# A minibinder interface with a Leptospira RelE/ParE protein

The starting design was a helical minibinder of 90 residues that rested its second and third helices against a plasmid stabilization system protein of the RelE/ParE family from Leptospira. Every structure and binding outcome described here was predicted from a computed model of the interface, and none was measured.

Target sequence: MKQSELHAEVEEDIIHAIEFYNSCRSGLGEIFFTQYLRTRSFIERFPDGTPRYRYNQDVRKIPIGDFPYSIYYLNLDDKVLILAIIHDSRRPGFWFSRFQTM

Starting binder sequence: DLKKYFEEWLEELNKLRPVISKPFFDFLFLFTFRLVEDIEPEEIDTMVESFFQFIAEEDGIPIEKLEDLMEKQIKAYKDFHKAFKEYFAQ

On binder helix 2, F27 lay against target R38 and F42, while F31 and L35 covered the region around target P51, I62 and P63. Binder R34 hydrogen-bonded to the backbone of target G65 and F67 and formed a salt bridge with target D88. Helix 3 ran from binder E43, at the backbone of target R52, to binder F54, E57 and E58 around target R45.

## The hydrophobic centre

The first variant carried F51L, which increased predicted affinity and became the baseline, the design on which further changes were made. Leucine kept the contact that phenylalanine had made from helix 3 to target F42. The smaller side chain may have let its neighbours settle differently: binder F31 shifted from target P63 and G65 toward F42, and binder F24 reached target R38.

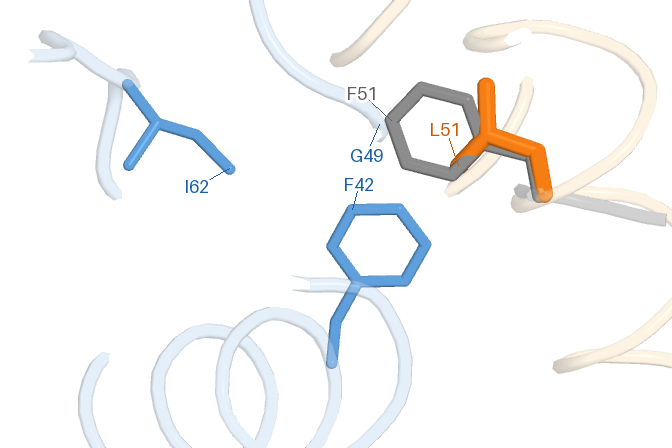
F51L beside target F42, G49 and I62, with the old side chain in gray, the new one in orange and target residues in blue. These views use one predicted model apiece and draw its polar contacts as dashes; some don't hold up in repeat predictions, and the text doesn't count them.

F27Q and L35F, both on helix 2, together weakened predicted binding and were not retained. Glutamine gave up the ring's contacts with target R38 and F42, whereas binder F35 added target I62 to its existing partners, P51 and P63. Lost hydrophobic cover at binder position 27 was a plausible cost, although the pair did not separate the two effects.

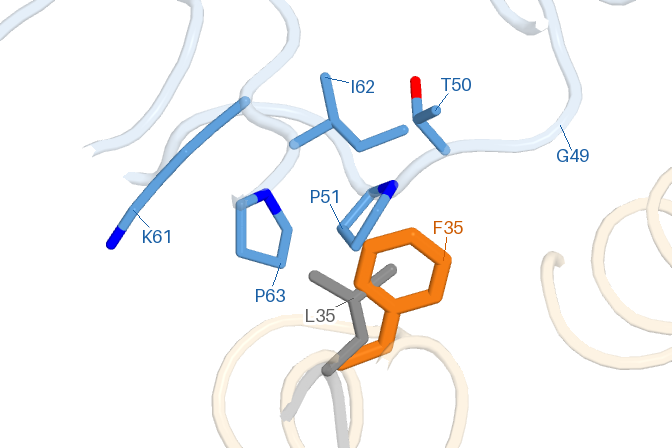
L35F with target P51, K61, I62 and P63.

## Helix 3 and the target loop around P51

With E43D and E58L, predicted affinity decreased, so the baseline stood. The shorter aspartate no longer touched target P51 or bonded to the R52 backbone, and leucine could not preserve the salt bridge to target R45. Either loss could have loosened helix 3.

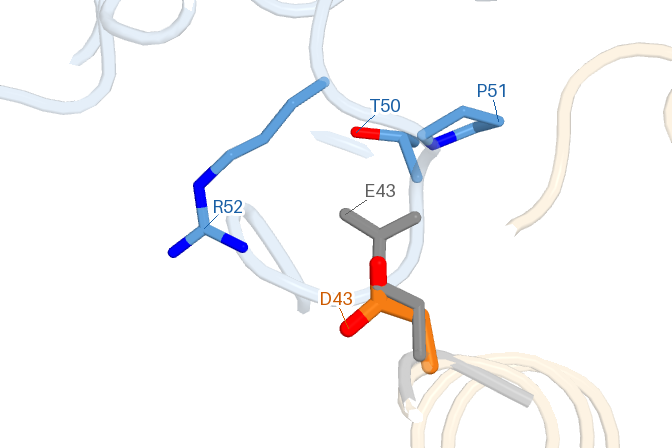
E43D next to target T50, P51 and R52.

Combining E43K with M47V made predicted binding far weaker. In the baseline, binder E43 had held the target R52 backbone and binder M47 had lain over target G49. The variant could not be placed reliably on the target, so any harm from reversing the charge or shortening the methionine remained an inference.

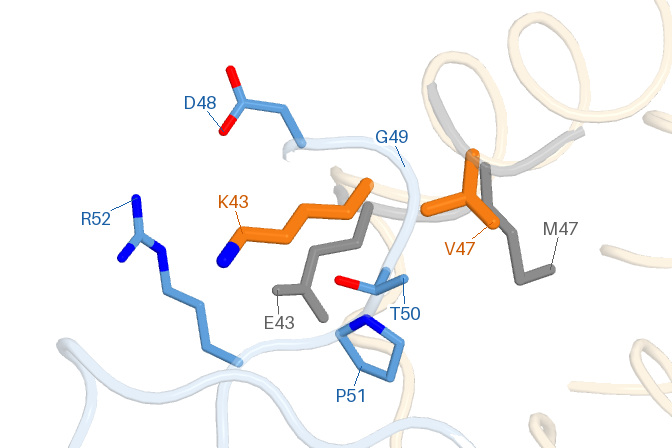
E43K and M47V laid onto the earlier design's pose, with target D48 through R52.

## Around the target helix

F24S and F84V gave stronger predicted binding, and both entered the baseline. On helix 2, serine replaced a ring resting against target R38 with a hydrogen bond to it, and the backbone of binder P23 also bonded to that arginine. Binder position 84, on helix 4, had no persistent target contact before or after. The new polar bonds offered the likelier explanation, but neither change was tested alone.

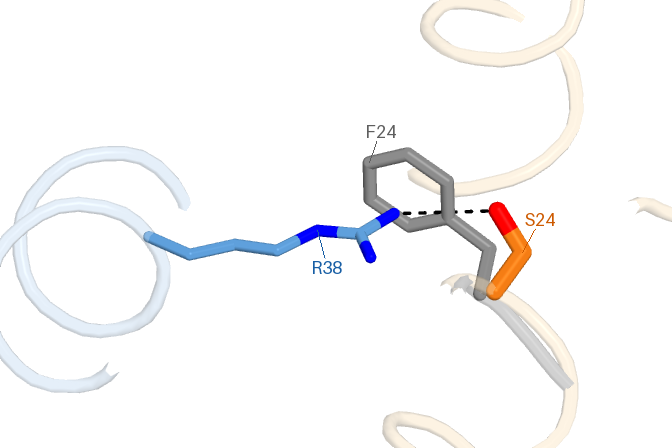
F24S beside target R38.

Predicted affinity fell sharply when S50V was paired with E58Q, and the model gave no dependable arrangement of the complex. Binder S50 had sat against target F42 and F46, while binder E58 only grazed target R38 in this baseline. Branched valine may have crowded the aromatic pair, though the lost charge could also have mattered.

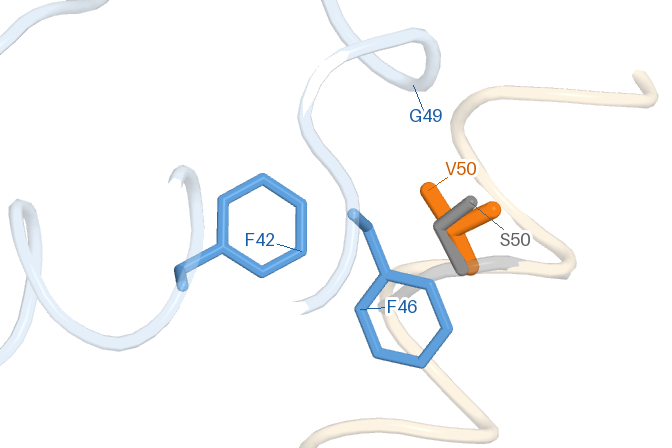
S50V with target F42, F46 and G49.

## The target strand, helix and adjoining loop

The variant bearing F31H and E43M was predicted to bind far more weakly. Histidine kept target I62 and gained contact and a backbone hydrogen bond with target P63, but left target F42 and T50. Methionine lost the bond to the target R52 backbone and merely brushed nearby residues. Both a polar ring in a hydrophobic site and the missing loop bond were possible causes.

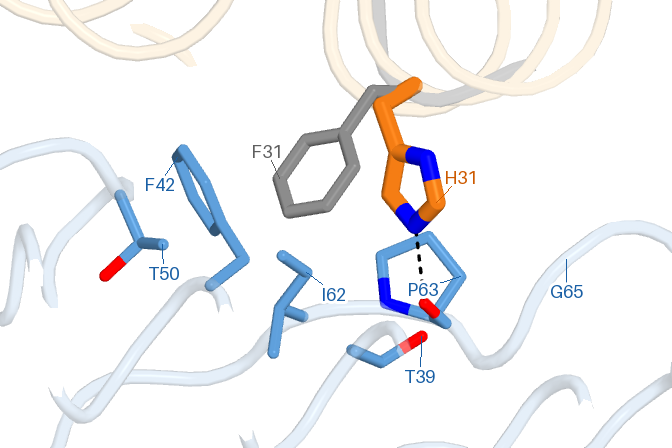
F31H among target F42, T50, I62 and P63.

P23W with Q53I left predicted affinity essentially unchanged, and neither was carried forward. Tryptophan spread over target T34, Q35 and R38 while keeping the backbone bond to R38, and isoleucine met target F46 as glutamine had. The added surface brought no evident net benefit.

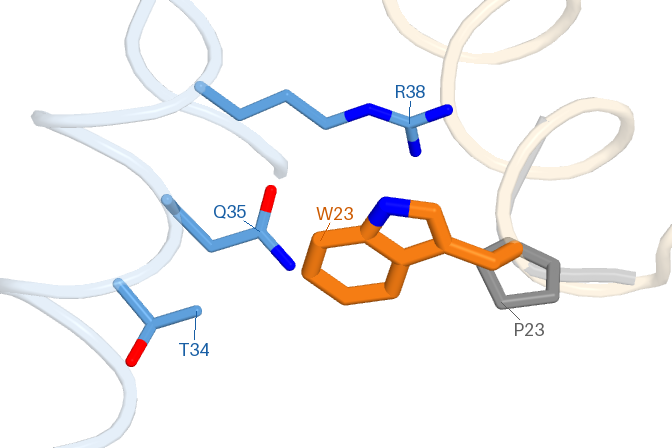
P23W beside target T34, Q35 and R38.

E43W alone caused a large decrease in predicted affinity. The bulky ring only skimmed target D48, R52 and R60, losing glutamate's contact with target P51 and its bond to the R52 backbone. This isolated the importance of binder position 43. Together with the aspartate, lysine and methionine variants, it suggested that the loop needed both glutamate's reach and its ability to accept a hydrogen bond.

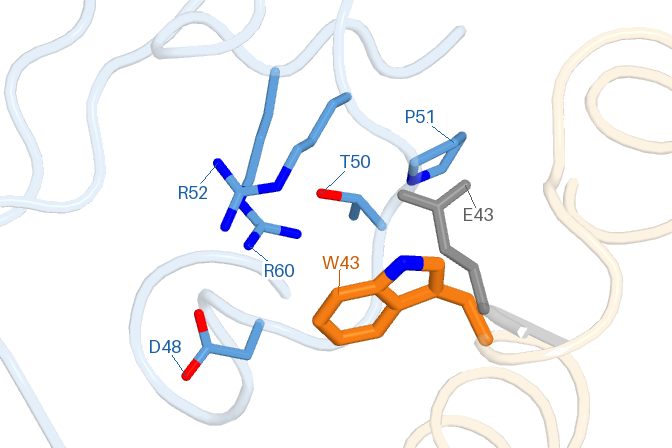
E43W with target D48, P51, R52 and R60.

Predicted binding was weaker with T46Y, a turn further along helix 3. Threonine had scarcely reached target D48 and G49, whereas tyrosine lay against both. The fuller contact did not explain the decline.

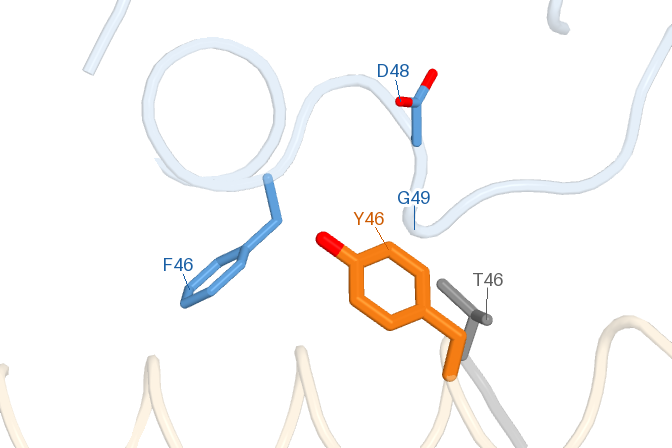
T46Y near target F46, D48 and G49.

## Across target I62 and the neighbouring loops

L30N and F31I together greatly increased predicted affinity and formed the new baseline. Asparagine stayed against target G65 and D66, where a polar amide may have suited the acidic loop better than leucine. Isoleucine retained target I62 but gave up phenylalanine's contacts with target F42 and T50, perhaps letting helix 2 sit more comfortably. The contacts alone did not account for so large a gain, and the credit belonged to the pair.

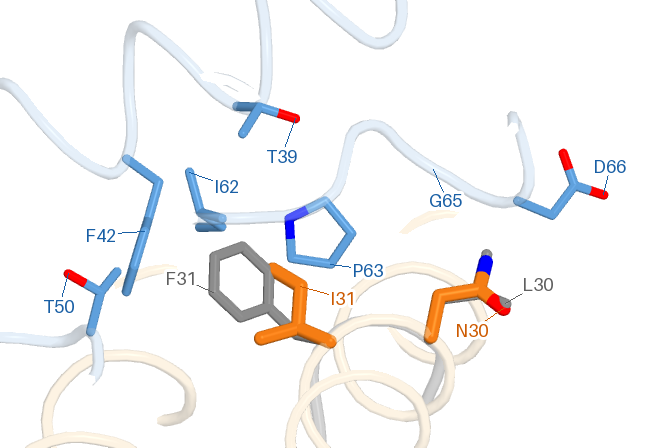
F31I and L30N with target F42, I62, G65 and D66.

M47Y made predicted binding much weaker. Methionine had rested on target G49, but tyrosine made only glancing contact with G49 and T50, and binder F27 lost target T39. Glycine leaves the backbone exposed, and a flexible chain probably followed that surface better than a rigid ring or, earlier, a short valine.

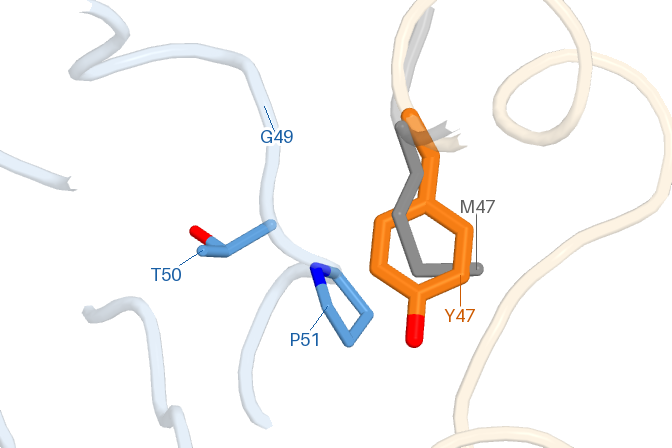
M47Y beside target G49, T50 and P51.

After I39V, in the loop joining binder helices 2 and 3, predicted affinity was about the same. Valine touched target P51 just as isoleucine had, suggesting that the extra carbon contributed little. The baseline kept isoleucine.

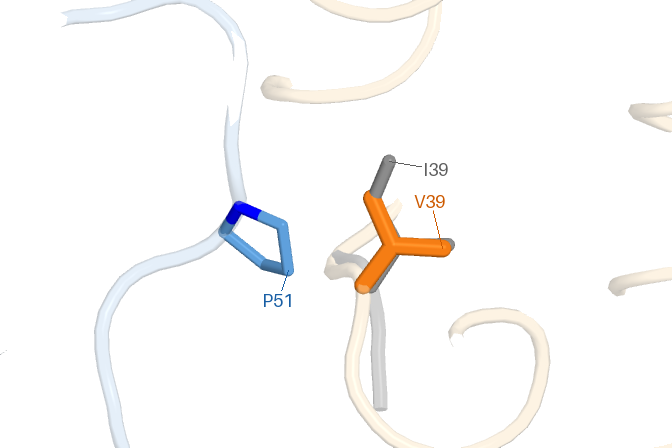
I39V next to target P51.

## The target helix and the surface around P51

S24Q and F54Y together lowered predicted affinity. Glutamine preserved the hydrogen bond to target R38. Tyrosine bonded to that residue's backbone and stayed against target F42 and F46, but exchanged packing with target R38 and S41 for R45, while binder F27 lost target T39. Accommodating the hydroxyl or the longer glutamine may have displaced the helices.

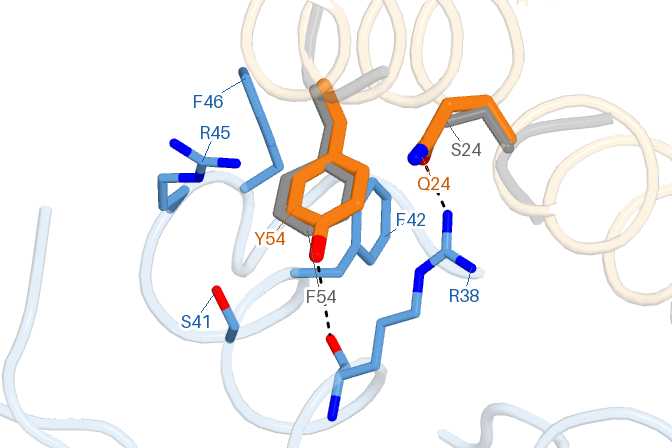
F54Y and S24Q with target R38, S41, F42, R45 and F46.

T46H made no appreciable difference to predicted binding and was not adopted. Histidine met target D48 more fully than threonine had, and binder L2 and F6 gained contacts around target W95, F96 and F99. As with tyrosine, a ring at this position offered no advantage.

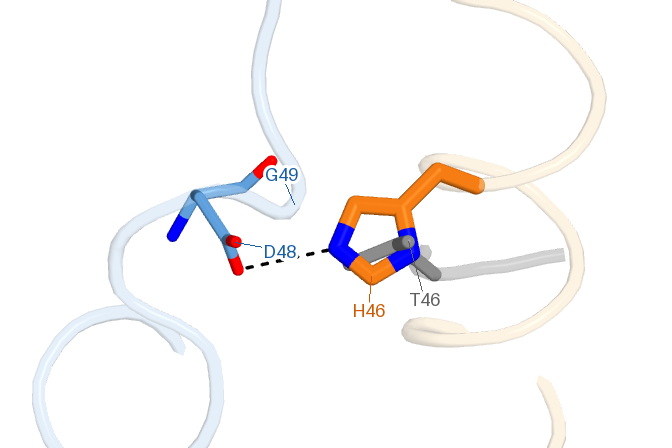
T46H beside target D48 and G49.

When L35F was made on its own, predicted affinity decreased. The ring kept target P51 and P63 and added K61 and I62, and the binder's N-terminus gained contacts near the target's C-terminus. However, binder P23 lost its bond to target R38 and binder M47 left target G49. The larger side chain may have tilted the binder, a reading consistent with the earlier pairing of L35F with F27Q.

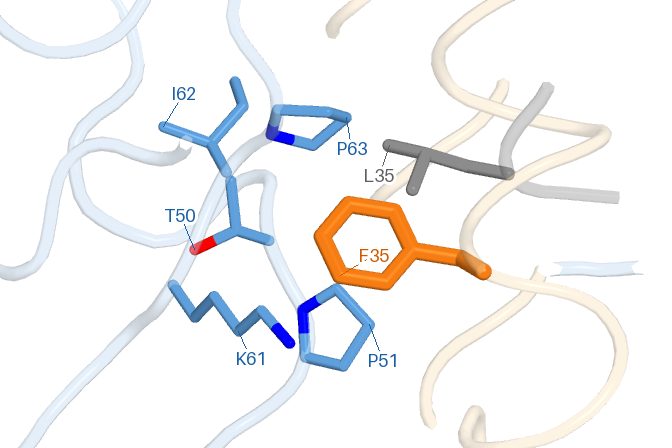
L35F among target T50, P51, K61, I62 and P63.

## The interface as a whole

The best design carried F24S, L30N, F31I, F51L and F84V. Its interface was modelled with confidence, and its predicted binding was far stronger than that of the start.

Final binder sequence: DLKKYFEEWLEELNKLRPVISKPSFDFLFNITFRLVEDIEPEEIDTMVESLFQFIAEEDGIPIEKLEDLMEKQIKAYKDFHKAVKEYFAQ

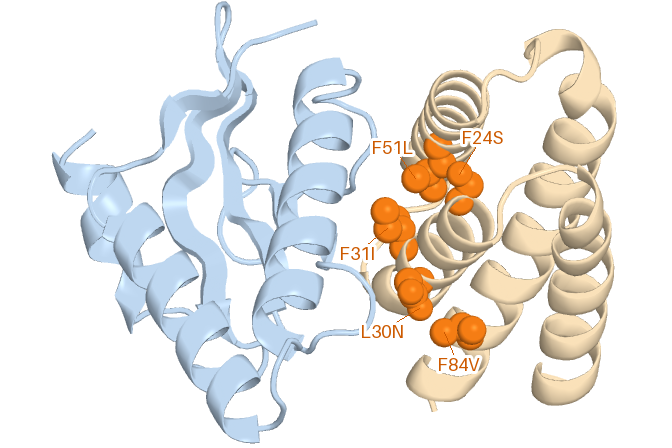
The whole final complex, with the target in pale blue, the binder in pale orange and side chains that differ from the start as orange spheres.

The predictions favored a hydrophobic centre built largely from aliphatic side chains: binder L51 at target F42, L35 between target P51 and P63, a flexible M47 over target G49, and isoleucine or valine at binder position 39. Binder I31 at target I62 was favored in combination with polar N30. Binder F27 and F54 supplied aromatic cover for the target helix beside a small S50, although these three were changed only in pairs.

Around that centre, the models favored polar groups matched to their partners, most clearly binder E43 at the target R52 backbone. Binder S24, introduced with V84, bonded to target R38, while binder R34 and E57, never varied, paired with target D88 and R45. The predictions argued against replacing binder E43, placing large rings at binder positions 35 or 47, or putting tyrosine at 46. Across the series, added bulk and wider contact did not raise predicted affinity.